# Tuning a minibinder against sigma-70

The starting design is a 72-residue minibinder with three helices, set against RNA polymerase factor sigma-70 from Eubacteriales. The target sequence may represent just one domain of that protein.

Target sequence: MEDEKLVRRLQKGSRTALEQAINRYTAYVSTIVWRTLGAAATREDTEEVVSDVFLSLWSHAHELDPKQGLRPWLGAVARNRATDCLRKTKPTVPLPEDDGPSQAEGPEETAAAKDQAERLWQAVDGLGEPDRTLFLRHYYYGEKLSEAVRGLGLSTGAARIRLSRGRKKLREILTKGGEGL

Starting binder: GKEEKRRLMERALILGPILVAVFRSEEDPVSAEDLAIGKSQMESLPELFSYAVSPDDEAAIEAMARYHRAFQ

Computed backbone of the complex, before any changes:
Amino acid sequence: MEDEKLVRRLQKGSRTALEQAINRYTAYVSTIVWRTLGAAATREDTEEVVSDVFLSLWSHAHELDPKQGLRPWLGAVARNRATDCLRKTKPTVPLPEDDGPSQAEGPEETAAAKDQAERLWQAVDGLGEPDRTLFLRHYYYGEKLSEAVRGLGLSTGAARIRLSRGRKKLREILTKGGEGL
Amino acid sequence: GKEEKRRLMERALILGPILVAVFRSEEDPVSAEDLAIGKSQMESLPELFSYAVSPDDEAAIEAMARYHRAFQ
Repeated sequence: MEDEKLVRRLQKGSRTALEQAINRYTAYVSTIVWRTLGAAATREDTEEVVSDVFLSLWSHAHELDPKQGLRPWLGAVARNRATDCLRKTKPTVPLPEDDGPSQAEGPEETAAAKDQAERLWQAVDGLGEPDRTLFLRHYYYGEKLSEAVRGLGLSTGAARIRLSRGRKKLREILTKGGEGL
Repeated sequence: GKEEKRRLMERALILGPILVAVFRSEEDPVSAEDLAIGKSQMESLPELFSYAVSPDDEAAIEAMARYHRAFQ
């Protein structure tokens, strides 16, 4: 449903409405803040800006239009607060450059994230058929197990066993740093 | 490249639900030690996502938000 009721409750000072807004939008706000701050910022910097965004929501709830919801407002504030954070942490008097972040840290962190994602993807791909298809249908596409087994020659009972074994295999690979392959 | 970023975006969107399934399954509870490792893996996805995904792609941003919330 829409955020209209949530906004109206925020405007009346409801603390439970604030908690609901945080639960609903923390990941959205965090993604925008993290993207705006870039590789130069620590996770603590990101968490601090995200906290500031929700404090601003609480303080400025009267400015919201209940019909437009929280998302556009939170997005704009998140971008503005993160941009302000960048400027405070970058320029020291007299001479940091405009907004040029360090290149060395960005590419290296992106490369590490790509390596982790590739290892996980290869582990999923390495489950083989029918398990790979079953994993994607059930967990990624959100299909019920009775539908996810279609065309695979599996009962739902057999599929549940395969999913359990696959989860344990992936967990073992991921917790051992990928050495088991 | 543009094709590389598209592939990385698609993989990041698949990896979120897989990490939730592996580390937050009700049927296969994990130790606190293993959960901490899974949290570290989940924390790398926003960085990859920022590299691969346009900030205008609201569907992809919402999907990542769902996975992050489900993992908490």

Nothing here has been measured: structures and binding effects alike are computed predictions.

Helix 1 lays I14, L15, I18 and L19 across a hydrophobic surface formed by the target's A117, L120, W121, V124 and Y140. Further along, binder V22 meets target L170 and R171, and binder F23 meets target L174 and T175. Salt bridges flank this core, linking binder E4 to target K114, binder R11 to target E118, and the binder's loop residues E27 and D28 to target R167.

Helix 2 runs back from target T175 past Q116 to E109 and T110, also touching target W34 and R35. Helix 3 reaches target A27, Y28 and R71.

## Round 1: V22W+E47N

The predicted outcome for V22W+E47N, against the starting design, is a large loss. Binder V22 had fitted against target L170 and R171, and binder E47 lay near the like-charged target E109. The variant cannot be placed reliably, so there are no new contacts to read. Tryptophan may be too bulky, but the two mutations are not separated.

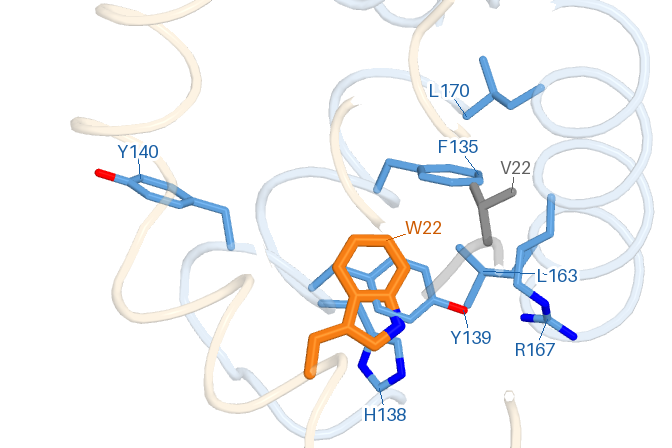
V22W laid onto the earlier pose, with the old side chain gray, the new one orange, and target residues including F135, Y139 and L170 blue. Dashes in these pictures mark polar contacts in a single prediction; some don't hold up in repeat predictions, and the text doesn't count them.

## Round 2: P29L

With P29L in place, the modelled binder appears to match the current lead, still the starting design. The loop proline only grazed target R171, and leucine finds no lasting partner. As the binder shifts, target R171 gains a salt bridge from binder D28 and a backbone hydrogen bond from binder V22, while binder E58 loses its bridge to target R71. These may cancel, and the mutation is not kept.

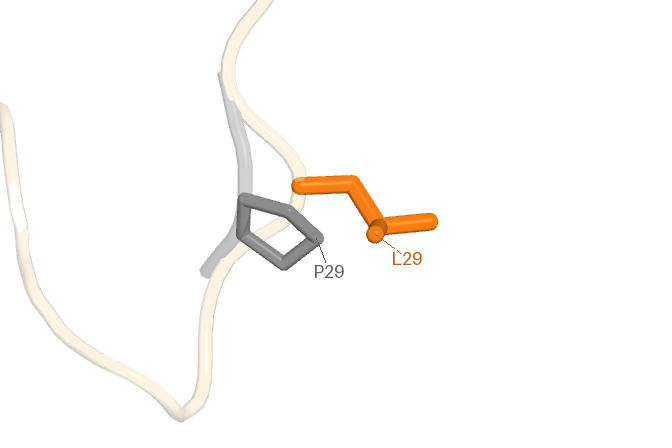
P29L with the old binder laid onto the new pose and no target residue near enough to draw.

## Round 3: P46V

With P46V in place, predicted binding rises sharply, and this becomes the current lead. Proline had rested against target W34, whereas valine has no steady contact, and the shifted pose loses the bridge from binder E58 to target R71. The contacts do not explain the gain. Position 46 lies within helix 2, where proline cannot donate a backbone hydrogen bond, so a better-formed helix is a plausible cause.

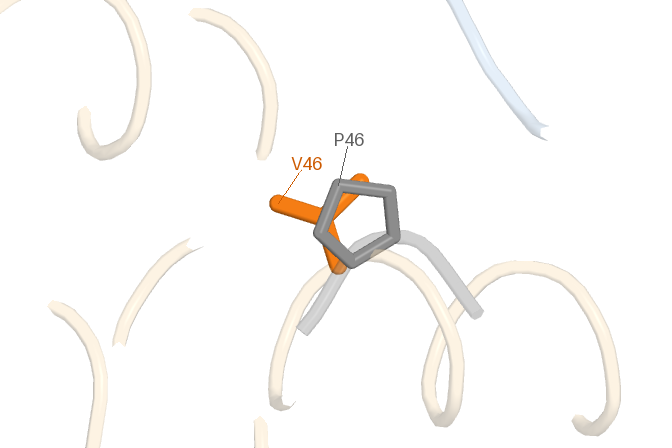
P46V with the old binder laid onto the new pose and no target residue in drawing range.

## Round 4: R6W

When R6W is modelled, the complex is essentially unaffected in stability. The pose moves, but neither side chain at this helix 1 position holds a target contact, so the aromatic ring presumably has nothing to bury against. R6 stays.

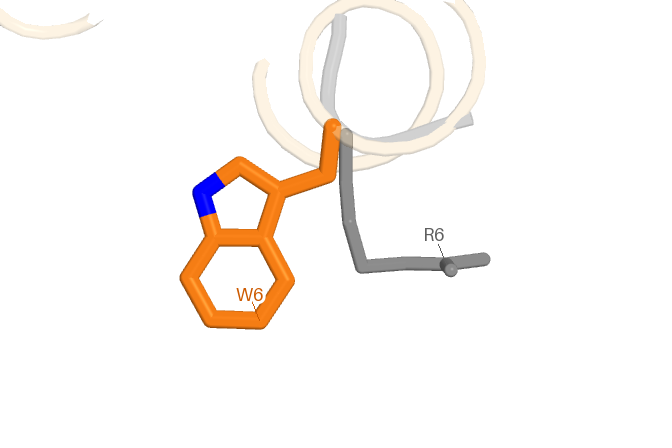
R6W in the new pose, overlaid with the old binder, with no target residue close enough to show.

## Round 5: E58D

For E58D, the predicted binding verdict is neutral. In the current lead, E58 on helix 3 has no steady partner. Aspartate forms a salt bridge with target R71, and the shifted pose brings binder Y51 against target P107. An exposed ion pair may barely repay the cost of shedding water, and the mutation is dropped.

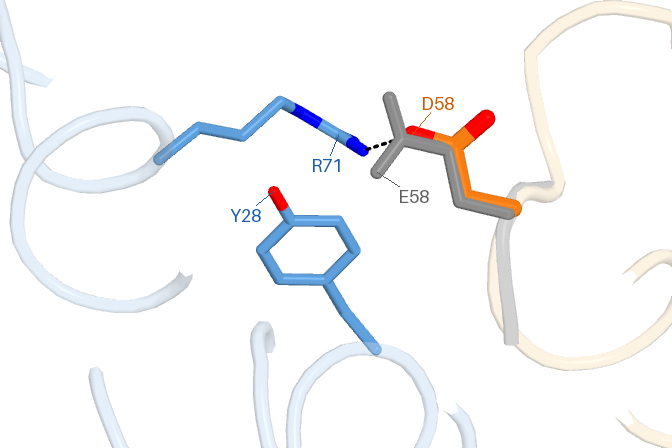
E58D beside target Y28 and R71, with the old binder laid onto the new pose.

## Round 6: V22Y

The computed outcome for V22Y, compared with the current lead, is a large loss. Valine's fit against target L170 and R171 gives way to a complex with no dependable pose. This time position 22 changes alone. Together with the tryptophan result, that suggests a site with room for a compact aliphatic group but not a large ring.

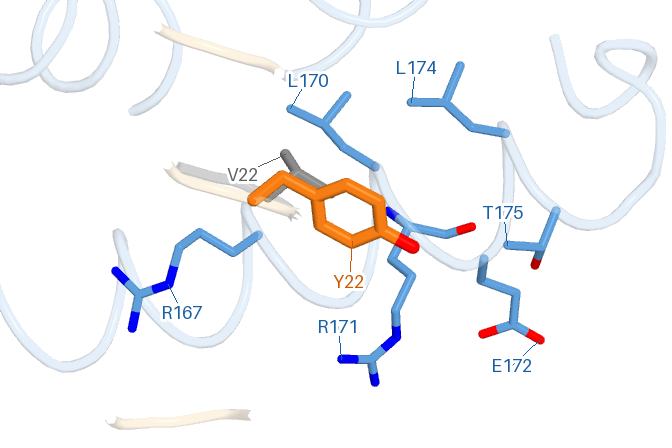
V22Y laid onto the earlier pose, among target residues including R167, L170, R171 and L174.

## Round 7: L19F

With L19F in place, the binder is predicted to match the current lead. Leucine on helix 1 contacts target L120, and phenylalanine keeps that contact while reaching target L174 in a shifted pose. The ring seems to be accommodated, but its extra reach brings no clear benefit, so L19 stays.

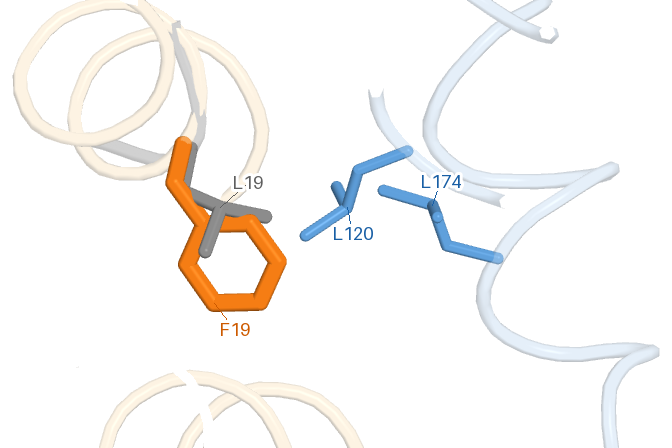
L19F beside target L120 and L174, with the old binder laid onto the new pose.

## Round 8: L13E+E58Y

With L13E+E58Y in place, predicted binding falls. Position 13 on helix 1 skims target Y140 as either residue, while position 58 goes from no steady contact to brushing target R87. The pose shifts, adding a backbone hydrogen bond between binder V22 and target R171. A charge at the edge of the hydrophobic surface could be costly, but the contacts do not single out either mutation. Neither is kept.

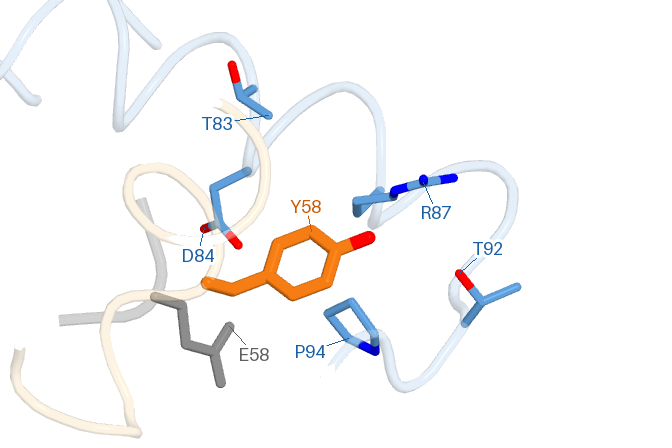
E58Y with target T83, D84, R87, T92 and P94.

## Round 9: L19F+L45F

When L19F+L45F is modelled, the complex is destabilized. Binder F19 again spans target L120 and L174. On helix 2, L45 had lightly touched target A117 and L120, and phenylalanine settles against that alanine. The shifted binder loses the hydrogen bond from its S44 to target Q116, though its V22 gains a backbone one to target R171.

Since L19F alone is neutral, the cost probably comes from L45F or from crowding the two rings together. Both leucines stay.

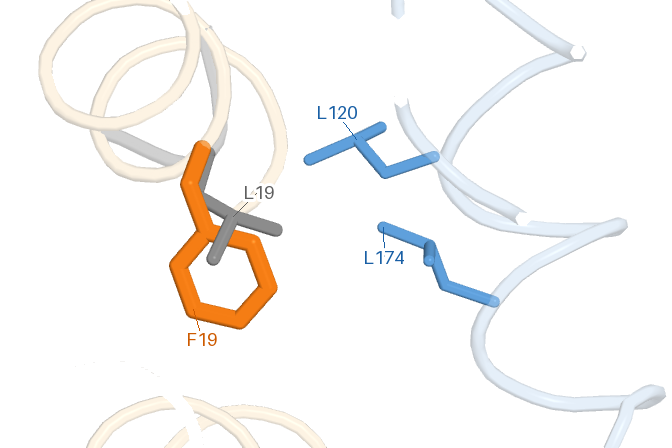
L19F in the double mutant, with target L120 and L174 and the old binder laid onto the new pose.

## Round 10: A21E+A59Y

For A21E+A59Y, the computed verdict is neutral. Although the pose moves, glutamate on helix 1 lies against target Y139 as alanine did, and position 59 on helix 3 has no steady partner before or after. The larger side chains seem to add little, and the current lead stands.

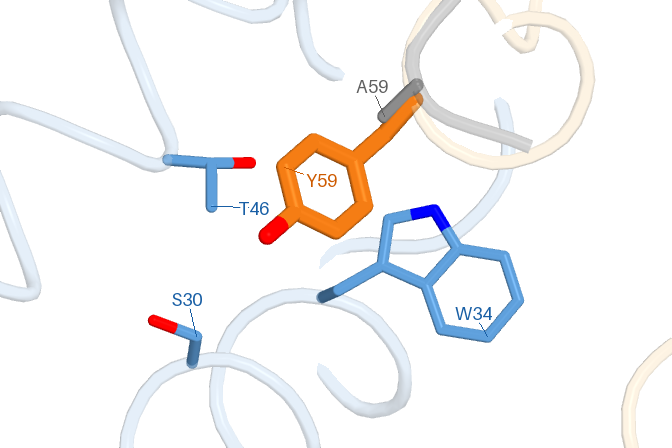
A59Y with target S30, W34 and T46, the old binder laid onto the new pose.

## Round 11: E3D+Q41L

The predicted outcome for E3D+Q41L, relative to the current lead, is a gain, and both mutations are carried forward. Position 3, near the binder's N terminus, holds no target contact in either form. On helix 2, Q41 had only grazed target Q116 and L174, whereas leucine packs against both in an adjusted pose. Replacing a polar amide with hydrocarbon plausibly extends the hydrophobic interface, although Q41L is not tested alone.

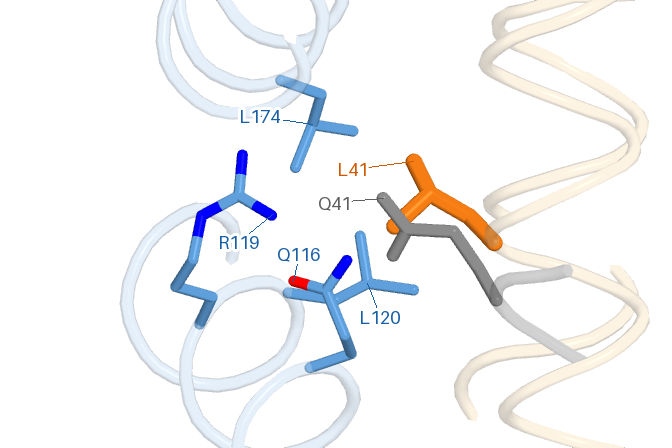
Q41L with target Q116, R119, L120 and L174.

## Round 12: H68R

With H68R in place, the modelled binder appears to equal the current lead. The pose shifts, but neither histidine nor arginine engages the target from this spot late in helix 3. The added charge finds no partner there and is not kept.

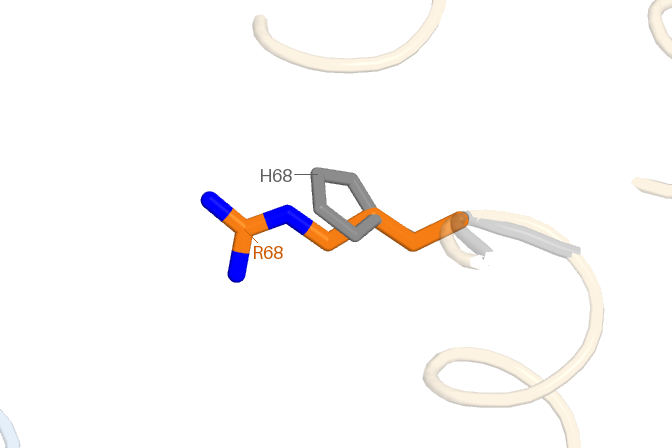
H68R with the old binder laid onto the new pose and no target residue near enough to show.

## Round 13: E47P+D56G

With E47P+D56G in place, computed binding falls, and the current lead stands. Binder E47 had lain against target E109 and A113, while proline only brushes the latter. The binder's loop position 56 has no steady contact either way.

Helix 2 resettles: its L41 gains target L120, but its S44 and L45 lose target A113 and A117 respectively. Proline may distort the helix, though a loop loosened by glycine could also contribute.

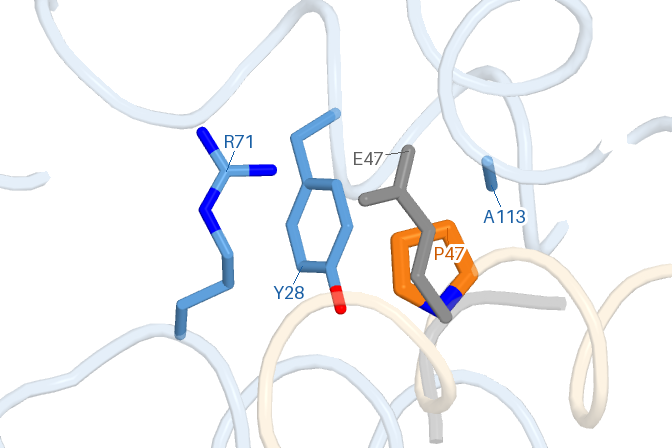
E47P with target Y28, R71 and A113, the old binder laid onto the new pose.

## Round 14: D56G+H68R

When D56G+H68R is modelled, the complex is about as stable as the current lead, and the pair is dropped. Neither position holds a target contact before or after, although a shift brings binder E10 against target R35. With H68R neutral alone, D56G also looks harmless, which points to E47P as the likely cause of the previous loss.

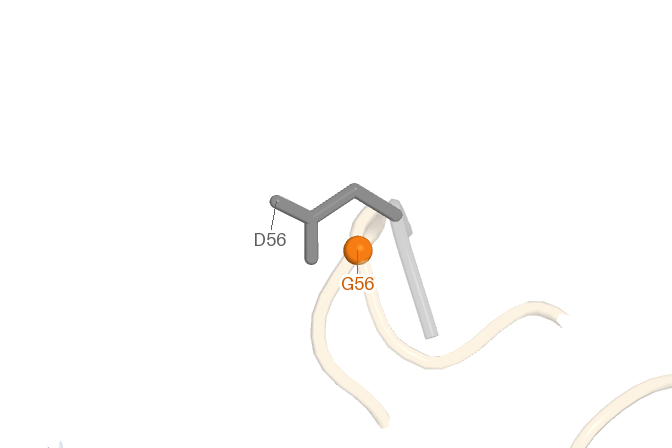
D56G with the old binder laid onto the new pose and no target residue in drawing range.

## Round 15: P17A+S40R

For P17A+S40R, the predicted verdict is favorable, and both mutations are kept. On helix 1, P17 had contacted target Y139 and Y140, and alanine retains only Y140. On helix 2, S40 had no steady partner, while arginine just reaches target Q116 and E179. Target L120 gains binder L41 and loses binder L19, and binder S44 and L45 lose target A113 and A117.

These contacts do not readily explain the gain. Alanine may regularize helix 1, and arginine may be weakly attracted to target E179, but their contributions cannot be separated.

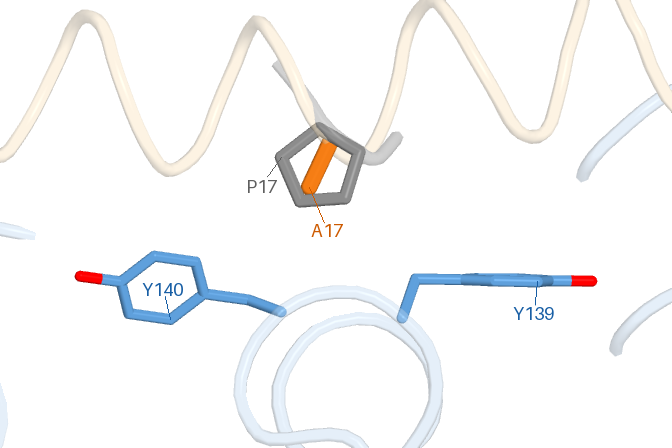
P17A beside target Y139 and Y140, with the old binder laid onto the new pose.

## The final design

The best design overall carries E3D+P17A+S40R+Q41L+P46V. It has a confidently modelled interface and is predicted to bind far better than the start.

Final binder: GKDEKRRLMERALILGAILVAVFRSEEDPVSAEDLAIGKRLMESLVELFSYAVSPDDEAAIEAMARYHRAFQ

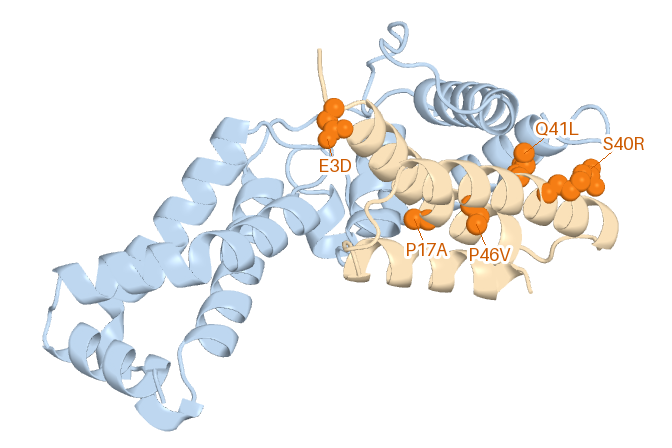
The whole final complex, with the target pale blue, the binder pale orange, and side chains that differ from the start as orange spheres.

## What this target wants

The predictions favor a continuous hydrophobic face built from binder helices 1 and 2. On helix 1, aliphatic I14, L15 and I18 cover the target surface around L120, W121, V124 and F135, while binder L13, A17 and A21 meet target Y139 and Y140. Binder position 22 does best as a compact valine against target L170 and R171, with binder F23 beside it on target L174 and T175.

On helix 2, aliphatic I37, L41, L45 and L48 continue that face from target T175 past L120 to K114. Polar partners line the edge: binder R11 pairs with target E118, acidic binder E27 and D28 pair with target R167, and binder S44 hydrogen-bonds to target Q116.

The predictions disfavor large aromatics at binder position 22, paired phenylalanines at 19 and 45, and the L13E+E58Y combination. They also appear to favor keeping proline out of the interface helices, a lesson isolated at position 46 and suggested at 17 and 47. Adding bulk or charge where the binder has no steady target contact, as at 6, 59 and 68, brings no predicted benefit.